Reading a nanobody's grip on a ferredoxin-type domain, one mutation at a time

The target is a 2Fe-2S ferredoxin-type domain-containing protein, and the sequence used here may be one domain of it. Proteins of this family typically carry electrons by means of an iron-sulfur cluster held by cysteines.

Target sequence: MPKVVILKDGLRHEGEVRPNTNLVVRAGIKQFPFPHLRYSCGMGKCATCTCKVHQGAEHLAEPNWKEKKQLGERLEQGYRLACQLWINHDIEISQDDATAS

The site combines helix residues (V25, R26, G28, I29, W65, K66, C83, Q84) with loop residues (among them R18, N22, K30, Q31, G42, M43, K45, N64 and W86). It therefore offers greasy and aromatic surface alongside several positive charges. The binder is a nanobody, numbered here sequentially along its chain.

Starting binder: QVKLEESGGGSVQTGGSLRLTCAASGRTDSIAYMGWFRQAPGKEREFVSGILWDTGTTGYADSVKGRFTISRDNAKNTVDLQMNSLKPEDTAIYYCAALTMYRYGDGYEFYFYWGQGTQVTVSS

The two are predicted to dock like this:
């Protein structure tokens, strides 16, 4: 099972998820990564779920159109929208940065 | 739109059982999750249990683990919550919730829907 690490507010939160998991959907049923994952709309419209991917980015799908619209050049700096990611491999992300606007 | 209708609430003594059912209608082909929340008087609405539609993965609040079981029927777009060993602390209005997922090109949108609620009362 993929291991997910979330670095937020100076703390490390980790858990395992089933393959092909959307982290925002899991948080919506109050399972890990709840309550640690920051998100709001779940639609790729608000960028609240912006995260920086530190490990495992090579296993993620290419950025989709919503990520391109919301993040622009930040995609090249390793930022993604967590609500748009489907987890199939170990990954480490952080959410200490301000959200994109 | 998705509409949610809860049933099965009522009154029971401590140690008793109830089974709640939530039926989804409307645009149900996009349901990604269904679940239950509850709200006791003077408290905030809290998660009880949920089930992910594609994998069947279930989640439970710690306060109900081992006592409550969520199950689904994809053909009917229903979820049931079997509540056993009920306690007075379980007294609340129980709300069904659904999360829908829509795909637009290679992007995704998720929407939440709520039912009207059904009263569960557990007497000592």
């Amino acid at each position: 099972m993929p291991k997910v690490v979330i670095l937020k507010d100076g703390l490390r939160h980790e858990g395992e998820v089933r393959p092909n998991t959307n982290l925002v959907v899991r948080a919506g049923i109050k399972q890990f990564p709840f309550p640690h994952l920051r998100y709001s709309c779940g639609m790729g419209k608000c960028a609240t779920c912006t995260c920086k991917v530190h490990q495992g980015a090579e296993h993620l799908a290419e950025p989709n159109w919503k990520e391109k619209k919301q993040l622009g050049e930040r995609l090249e700096q390793g930022y993604r929208l967590a609500c748009q990611l489907w987890i199939n491999h170990d990954i480490e992300i952080s959410q200490d940065d301000a959200t994109a606007s | 739109q998705v509409k949610l209708e809860e049933s099965g609430g009522g009154s029971v003594q401590t140690g008793g059982s109830l089974r709640l059912t939530c039926a989804a209608s409307g645009r149900t082909d996009s349901i990604a999750y269904m679940g239950w929340f509850r709200q006791a008087p003077g408290k905030e609405r809290e998660f009880v249990s949920g089930i992910l539609w594609d994998t069947g993965t279930t989640g439970y609040a710690d306060s109900v683990k081992g006592r409550f079981t969520i199950s689904r029927d994809n053909a009917k777009n229903t979820v049931d919550l079997q509540m056993n060993s009920l306690k007075p602390e379980d007294t609340a209005i129980y709300y069904c919730a659904a999360l829908t997922m829509y795909r637009y090109g290679d992007g995704y949108e998720f929407y939440f829907y709520w039912g009207q609620g059904t009263q569960v009362t557990v007497s000592s």

Most of its contacts come from the long CDR3 loop, with CDR1, CDR2 and two framework phenylalanines, F37 and F47, adding support around I29 and K30. Nothing here was measured in a lab: a model predicted the structures, and its confidence in the interface decided how each mutation was judged. Each trial modifies the template, the running best design, and the template changes only when a variant is predicted to beat it.

If we introduced G59H in CDR2 and E109A in CDR3, should we expect the binder to improve? No, a decline is predicted, and the template stays. In the template, G59 makes only slight contact with the target's Q31, while E109 forms salt bridges with K45 and K66 and rests against M43. The variant is no longer placed with confidence. Alanine cannot carry the charge that pairs with those lysines, which may matter here, but the two mutations came together.

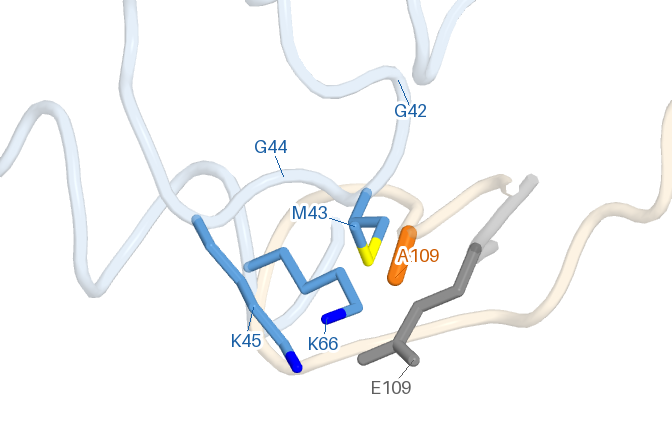
Close-up of E109A laid onto the earlier design's pose, with the old side chain in gray, the new one in orange, and target residues G42, M43, G44, K45 and K66 in blue. These views use one predicted model apiece and draw its polar contacts as dashes; only those that persist from model to model count as bonds in the text.

With respect to the target, does the variant with L99F and G107D, both in CDR3, bind more tightly than the template? No; binding is predicted to be much weaker, so neither mutation is kept. L99 sits against V25, and G107 lightly touches N64, W65, K66 and Q84. The model finds no dependable placement for the variant. Phenylalanine is bulkier than leucine, and aspartate puts a charged side chain where there was none; either could be the problem.

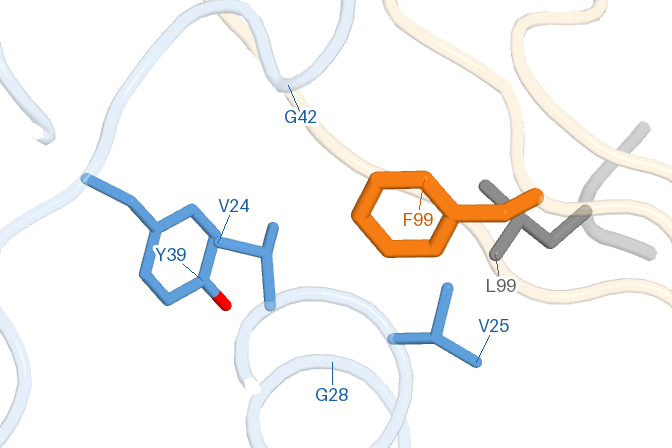
Close-up of L99F with target residues V24, V25, G28, Y39 and G42.

Is the D106E and Y111D variant better, worse, or the same as the template for binding the target? Much worse, by prediction, and the template is unchanged. D106 is a CDR3 residue that hydrogen-bonds to N64 through its backbone and to the backbone of W65 through its side chain. Y111, further along the loop, lies on M43. Both contacts lose their confident placement. Glutamate keeps the charge but is longer, while Y111D swaps an aromatic ring for a charge beside a nonpolar methionine, a likely mismatch. The pair can't be untangled here.

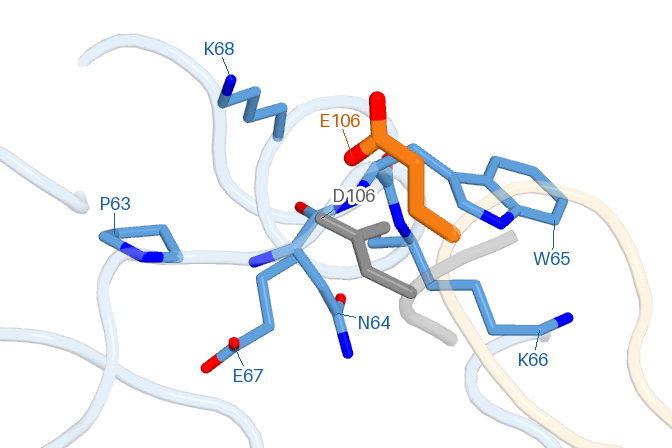
Close-up of D106E laid onto the earlier design's pose, with target residues P63, N64, W65, K66, E67 and K68.

If we introduced E109T alone, should we expect the binder to improve? No, a decline is predicted, and E109 remains. This CDR3 position faces K45 and K66, with M43 alongside. Threonine is polar but uncharged, so it cannot form a salt bridge with either lysine, and the model loses its confident pose. With no partner mutation to share the blame, this supports the inference that the negative charge is useful.

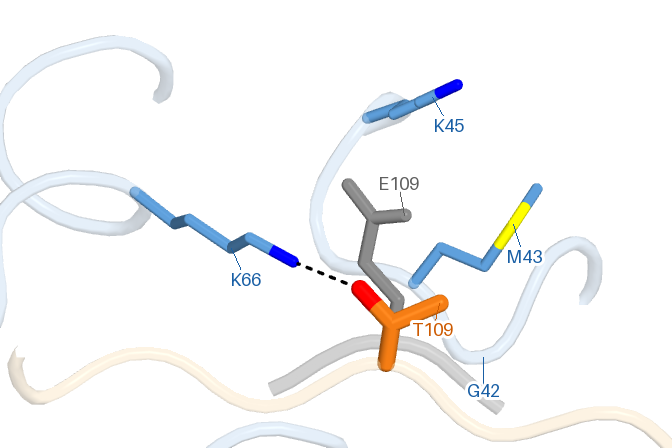
Close-up of E109T with target residues G42, M43, K45 and K66.

With respect to the target, does a variant carrying T55L in CDR2 and D106P in CDR3 bind more tightly than the template? No; the prediction is much weaker binding, and both changes are dropped. T55 only grazes R18, whereas D106 holds N64 and W65 through hydrogen bonds. Proline has no acidic side chain to bond with the backbone of W65, a plausible cause of the lost pose, though T55L may contribute.

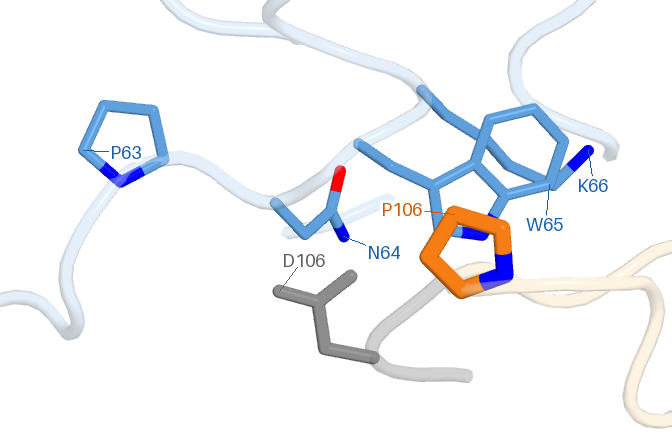
Close-up of D106P laid onto the earlier design's pose, with target residues P63, N64, W65 and K66.

Is the M101K variant better, worse, or the same for binding the target? Much worse, according to the model, so M101 stays. This CDR3 methionine rests on W86, a large aromatic residue. Lysine replaces a nonpolar side chain with a positively charged one, and the confident placement disappears. The likely reason is that the charge is poorly suited to this greasy contact.

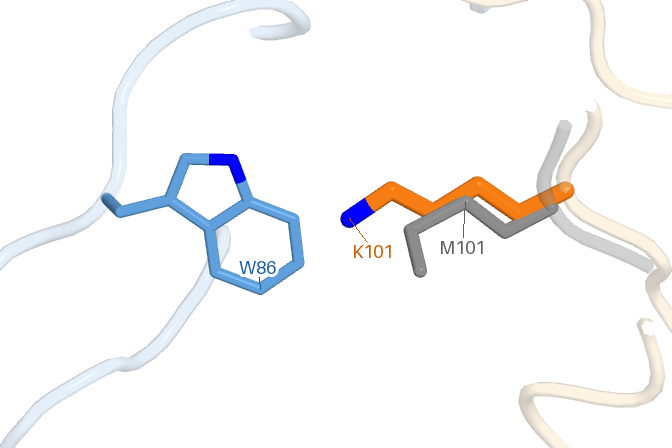
Close-up of M101K laid onto the earlier design's pose, with target residue W86.

If we introduced G59P in CDR2, should we expect the binder to improve? Yes, improvement is predicted, and P59 joins the template. The contact hardly changes: glycine touched Q31 lightly, and so does proline. The contacts therefore don't explain the gain. Proline is more rigid than glycine, so a steadier loop is one possibility, but only that.

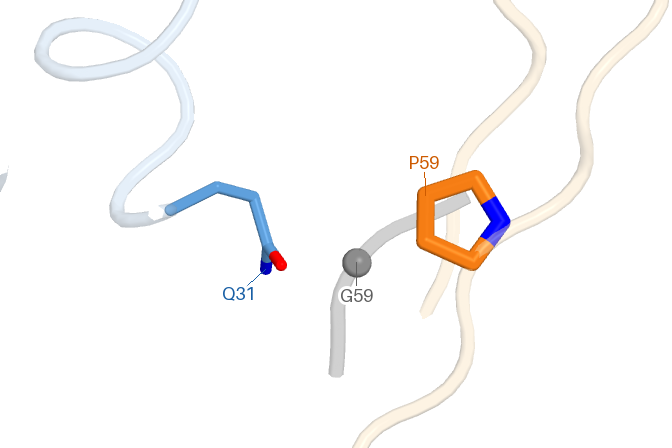
Close-up of G59P with target residue Q31.

With respect to the target, does the T57L variant bind more tightly than the template? No, binding is predicted to be essentially unchanged, and T57 is retained. In the current template, this CDR2 threonine only brushes R18; leucine lies against it more fully. Elsewhere, Y104 loses its packing on W65. The small gain and small loss may offset each other.

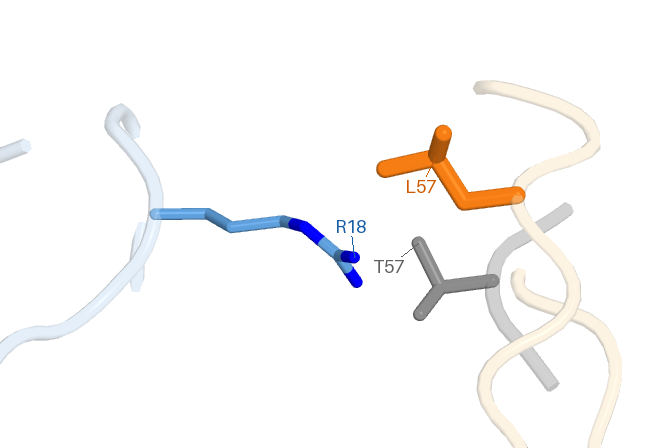
Close-up of T57L with target residue R18.

Is the F110R variant better, worse, or the same as the template? Much worse, the model predicts, and F110 stays. This CDR3 phenylalanine sits among N22, V25 and W86, while its backbone hydrogen-bonds with that of G42. With arginine, no reliable pose remains. A long, charged side chain probably suits this largely nonpolar surroundings less well than an aromatic ring.

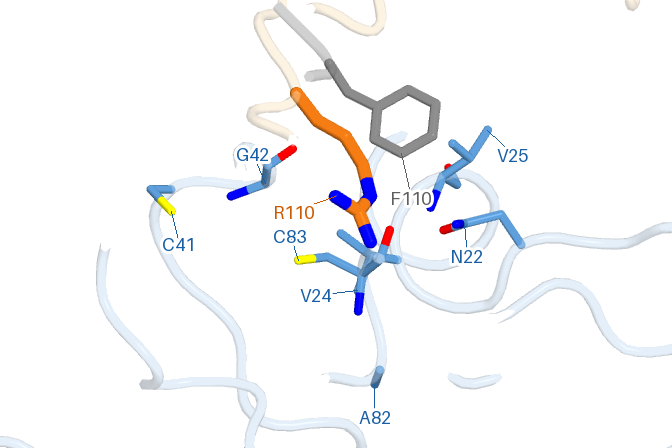
Close-up of F110R laid onto the earlier design's pose, with target residues N22, V24, V25, C41, G42, A82 and C83.

If we introduced F112G near the end of CDR3, should we expect the binder to improve? No, expect a large predicted decline; the template keeps F112. The phenylalanine covers G28 on the target. Glycine has no side chain to do that, and the confident pose goes with it. Losing that nonpolar bulk is the simplest explanation.

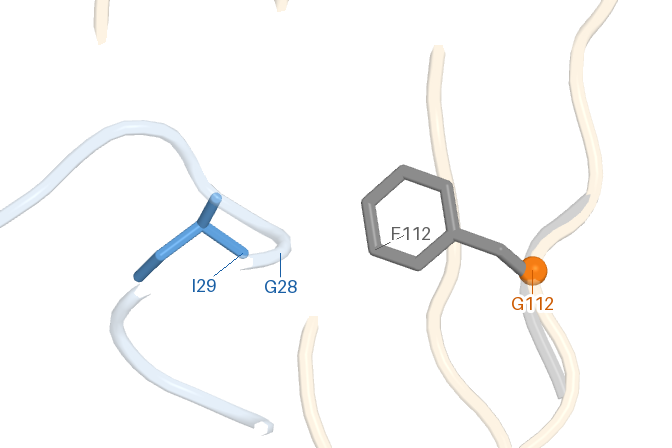
Close-up of F112G laid onto the earlier design's pose, with target residues G28 and I29.

With respect to the target, does the Y111L variant bind more tightly than the template? No; binding is predicted to be much weaker, and Y111 remains. Leucine is still nonpolar, which might seem adequate beside M43, yet the pose is lost. It lacks tyrosine's aromatic ring and hydroxyl, so greasiness alone appears not to be enough here.

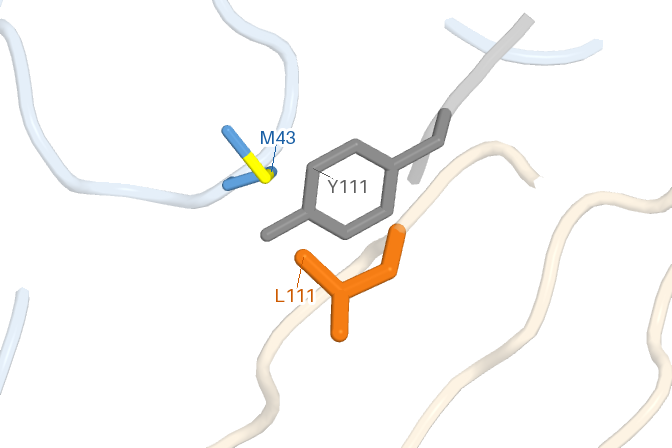
Close-up of Y111L with target residue M43.

Is a variant with A32L in CDR1 and Y104D in CDR3 better, worse, or the same for binding the target? Much better, by prediction, and both mutations enter the template. A32 had no steady contact; L32 lightly touches V25. At 104, the backbone hydrogen bond to W65 and the packing on that residue persist, while aspartate adds a salt bridge with K66. Y108 also gains packing on Q84. The new charge pairing is an attractive explanation, but the two mutations were not separated.

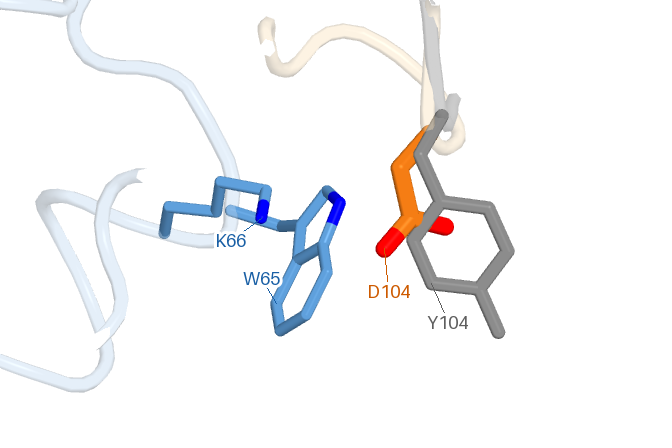
Close-up of Y104D with target residues W65 and K66.

If we introduced G107D and F110L together in CDR3, should we expect the binder to improve? No, a large decline is predicted, and the template stands. G107 makes light contacts around N64, W65, K66 and Q84; F110 fills the area near N22, V25 and W86. Neither replacement is confidently placed. Leucine is smaller than phenylalanine and not aromatic, which may weaken that contact, but G107D could be equally responsible.

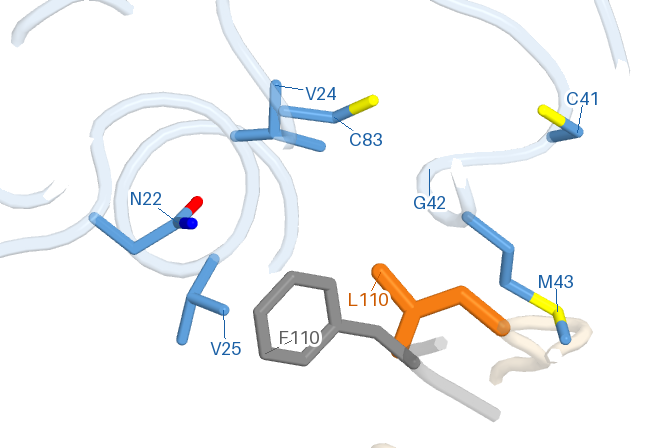
Close-up of F110L with target residues N22, V24, V25, C41, G42, M43 and C83.

With respect to the target, does F110R bind more tightly now that the template carries L32, P59 and D104? No; much weaker binding is again predicted, and F110 stays. This time there is a pose to inspect. R110 keeps the backbone hydrogen bond with G42 and packs there, but loses N22, V25 and W86. Contacts from F37 to K30, L52 to R26 and Y108 to Q84 also go, although Y108 gains a backbone hydrogen bond to K66. Arginine seems a poor substitute for the nonpolar ring.

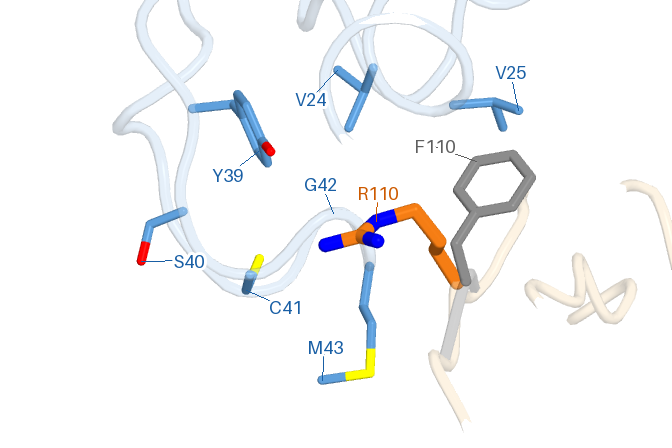
Close-up of F110R in the updated template, with target residues V24, V25, Y39, S40, C41, G42 and M43.

Is F110R combined with T57L better, worse, or the same as the template? Worse, the model predicts, so neither is adopted. L57 packs on R18, and R110 reaches V24, V25 and G42 while keeping its backbone bond to G42. Still, the contacts with N22 and W86 are gone, as is L52's packing on R26. The extra CDR2 contact apparently doesn't make up for replacing the phenylalanine.

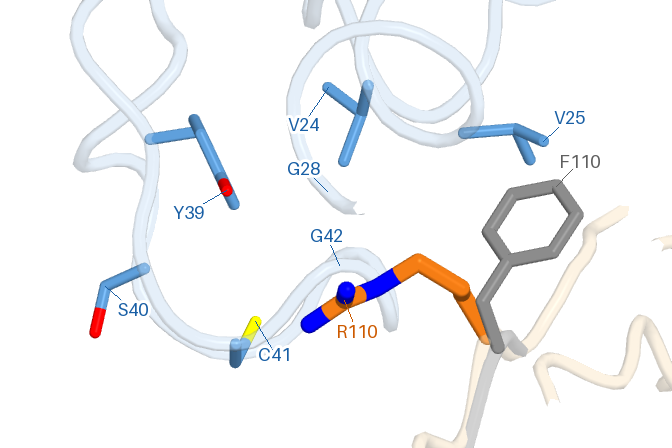
Close-up of F110R from the variant that also carries T57L, with target residues V24, V25, G28, Y39, S40, C41 and G42.

If we introduced G107L with F110L, should we expect the binder to improve? No, expect a large predicted decline, with the template unchanged. Both sites lose their confident contacts. Leucine adds bulk at 107 and removes the aromatic ring at 110; either change could be harmful, and this pairing cannot say which.

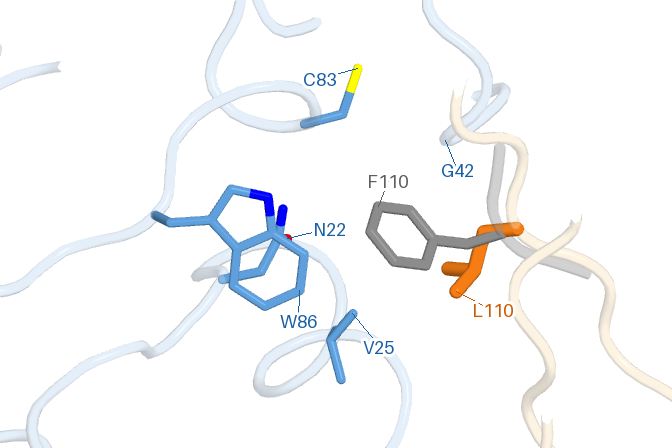
Close-up of F110L laid onto the earlier design's pose, with target residues N22, V25, G42, C83 and W86.

The best design overall is therefore the starting nanobody with A32L, G59P and Y104D. It is predicted to be far better than the start, with moderate confidence in its interface.

Final binder: QVKLEESGGGSVQTGGSLRLTCAASGRTDSILYMGWFRQAPGKEREFVSGILWDTGTTPYADSVKGRFTISRDNAKNTVDLQMNSLKPEDTAIYYCAALTMYRDGDGYEFYFYWGQGTQVTVSS

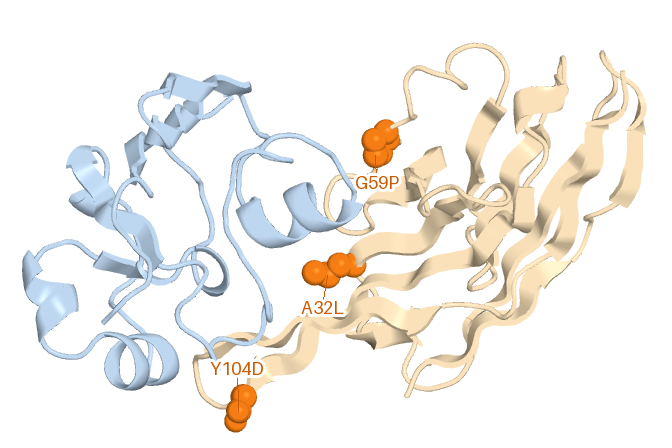
The whole final complex, with the target in pale blue, the binder in pale orange, and the side chains that differ from the start shown as orange spheres.

What does this target want from a binder? The predictions favor a CDR3 that mixes nonpolar bulk with well-placed acids. F110 should stay aromatic: arginine failed in every setting tried, and leucine failed too, though only alongside changes at G107. F112 needs its bulk over G28, M101 should remain uncharged against W86, and Y111 appears to need more than a greasy side chain beside M43.

Near K66, acidic side chains look valuable. Removing the charge at E109 hurt on its own, while D104 arrived in a much improved design, with credit shared with L32. D106 is probably worth keeping for its hydrogen bonds to N64 and W65, but it was never tested alone. The same caution covers L99 against V25 and the glycine at 107, where aspartate and leucine appeared only in failing pairs.

In CDR2, proline at 59 is favored for reasons the contacts don't reveal, and position 57 tolerates leucine without clear benefit. Above all, the predictions advise against putting a positive charge into the nonpolar contacts at 101 and 110, or giving up the negative charge that faces the lysines at 109.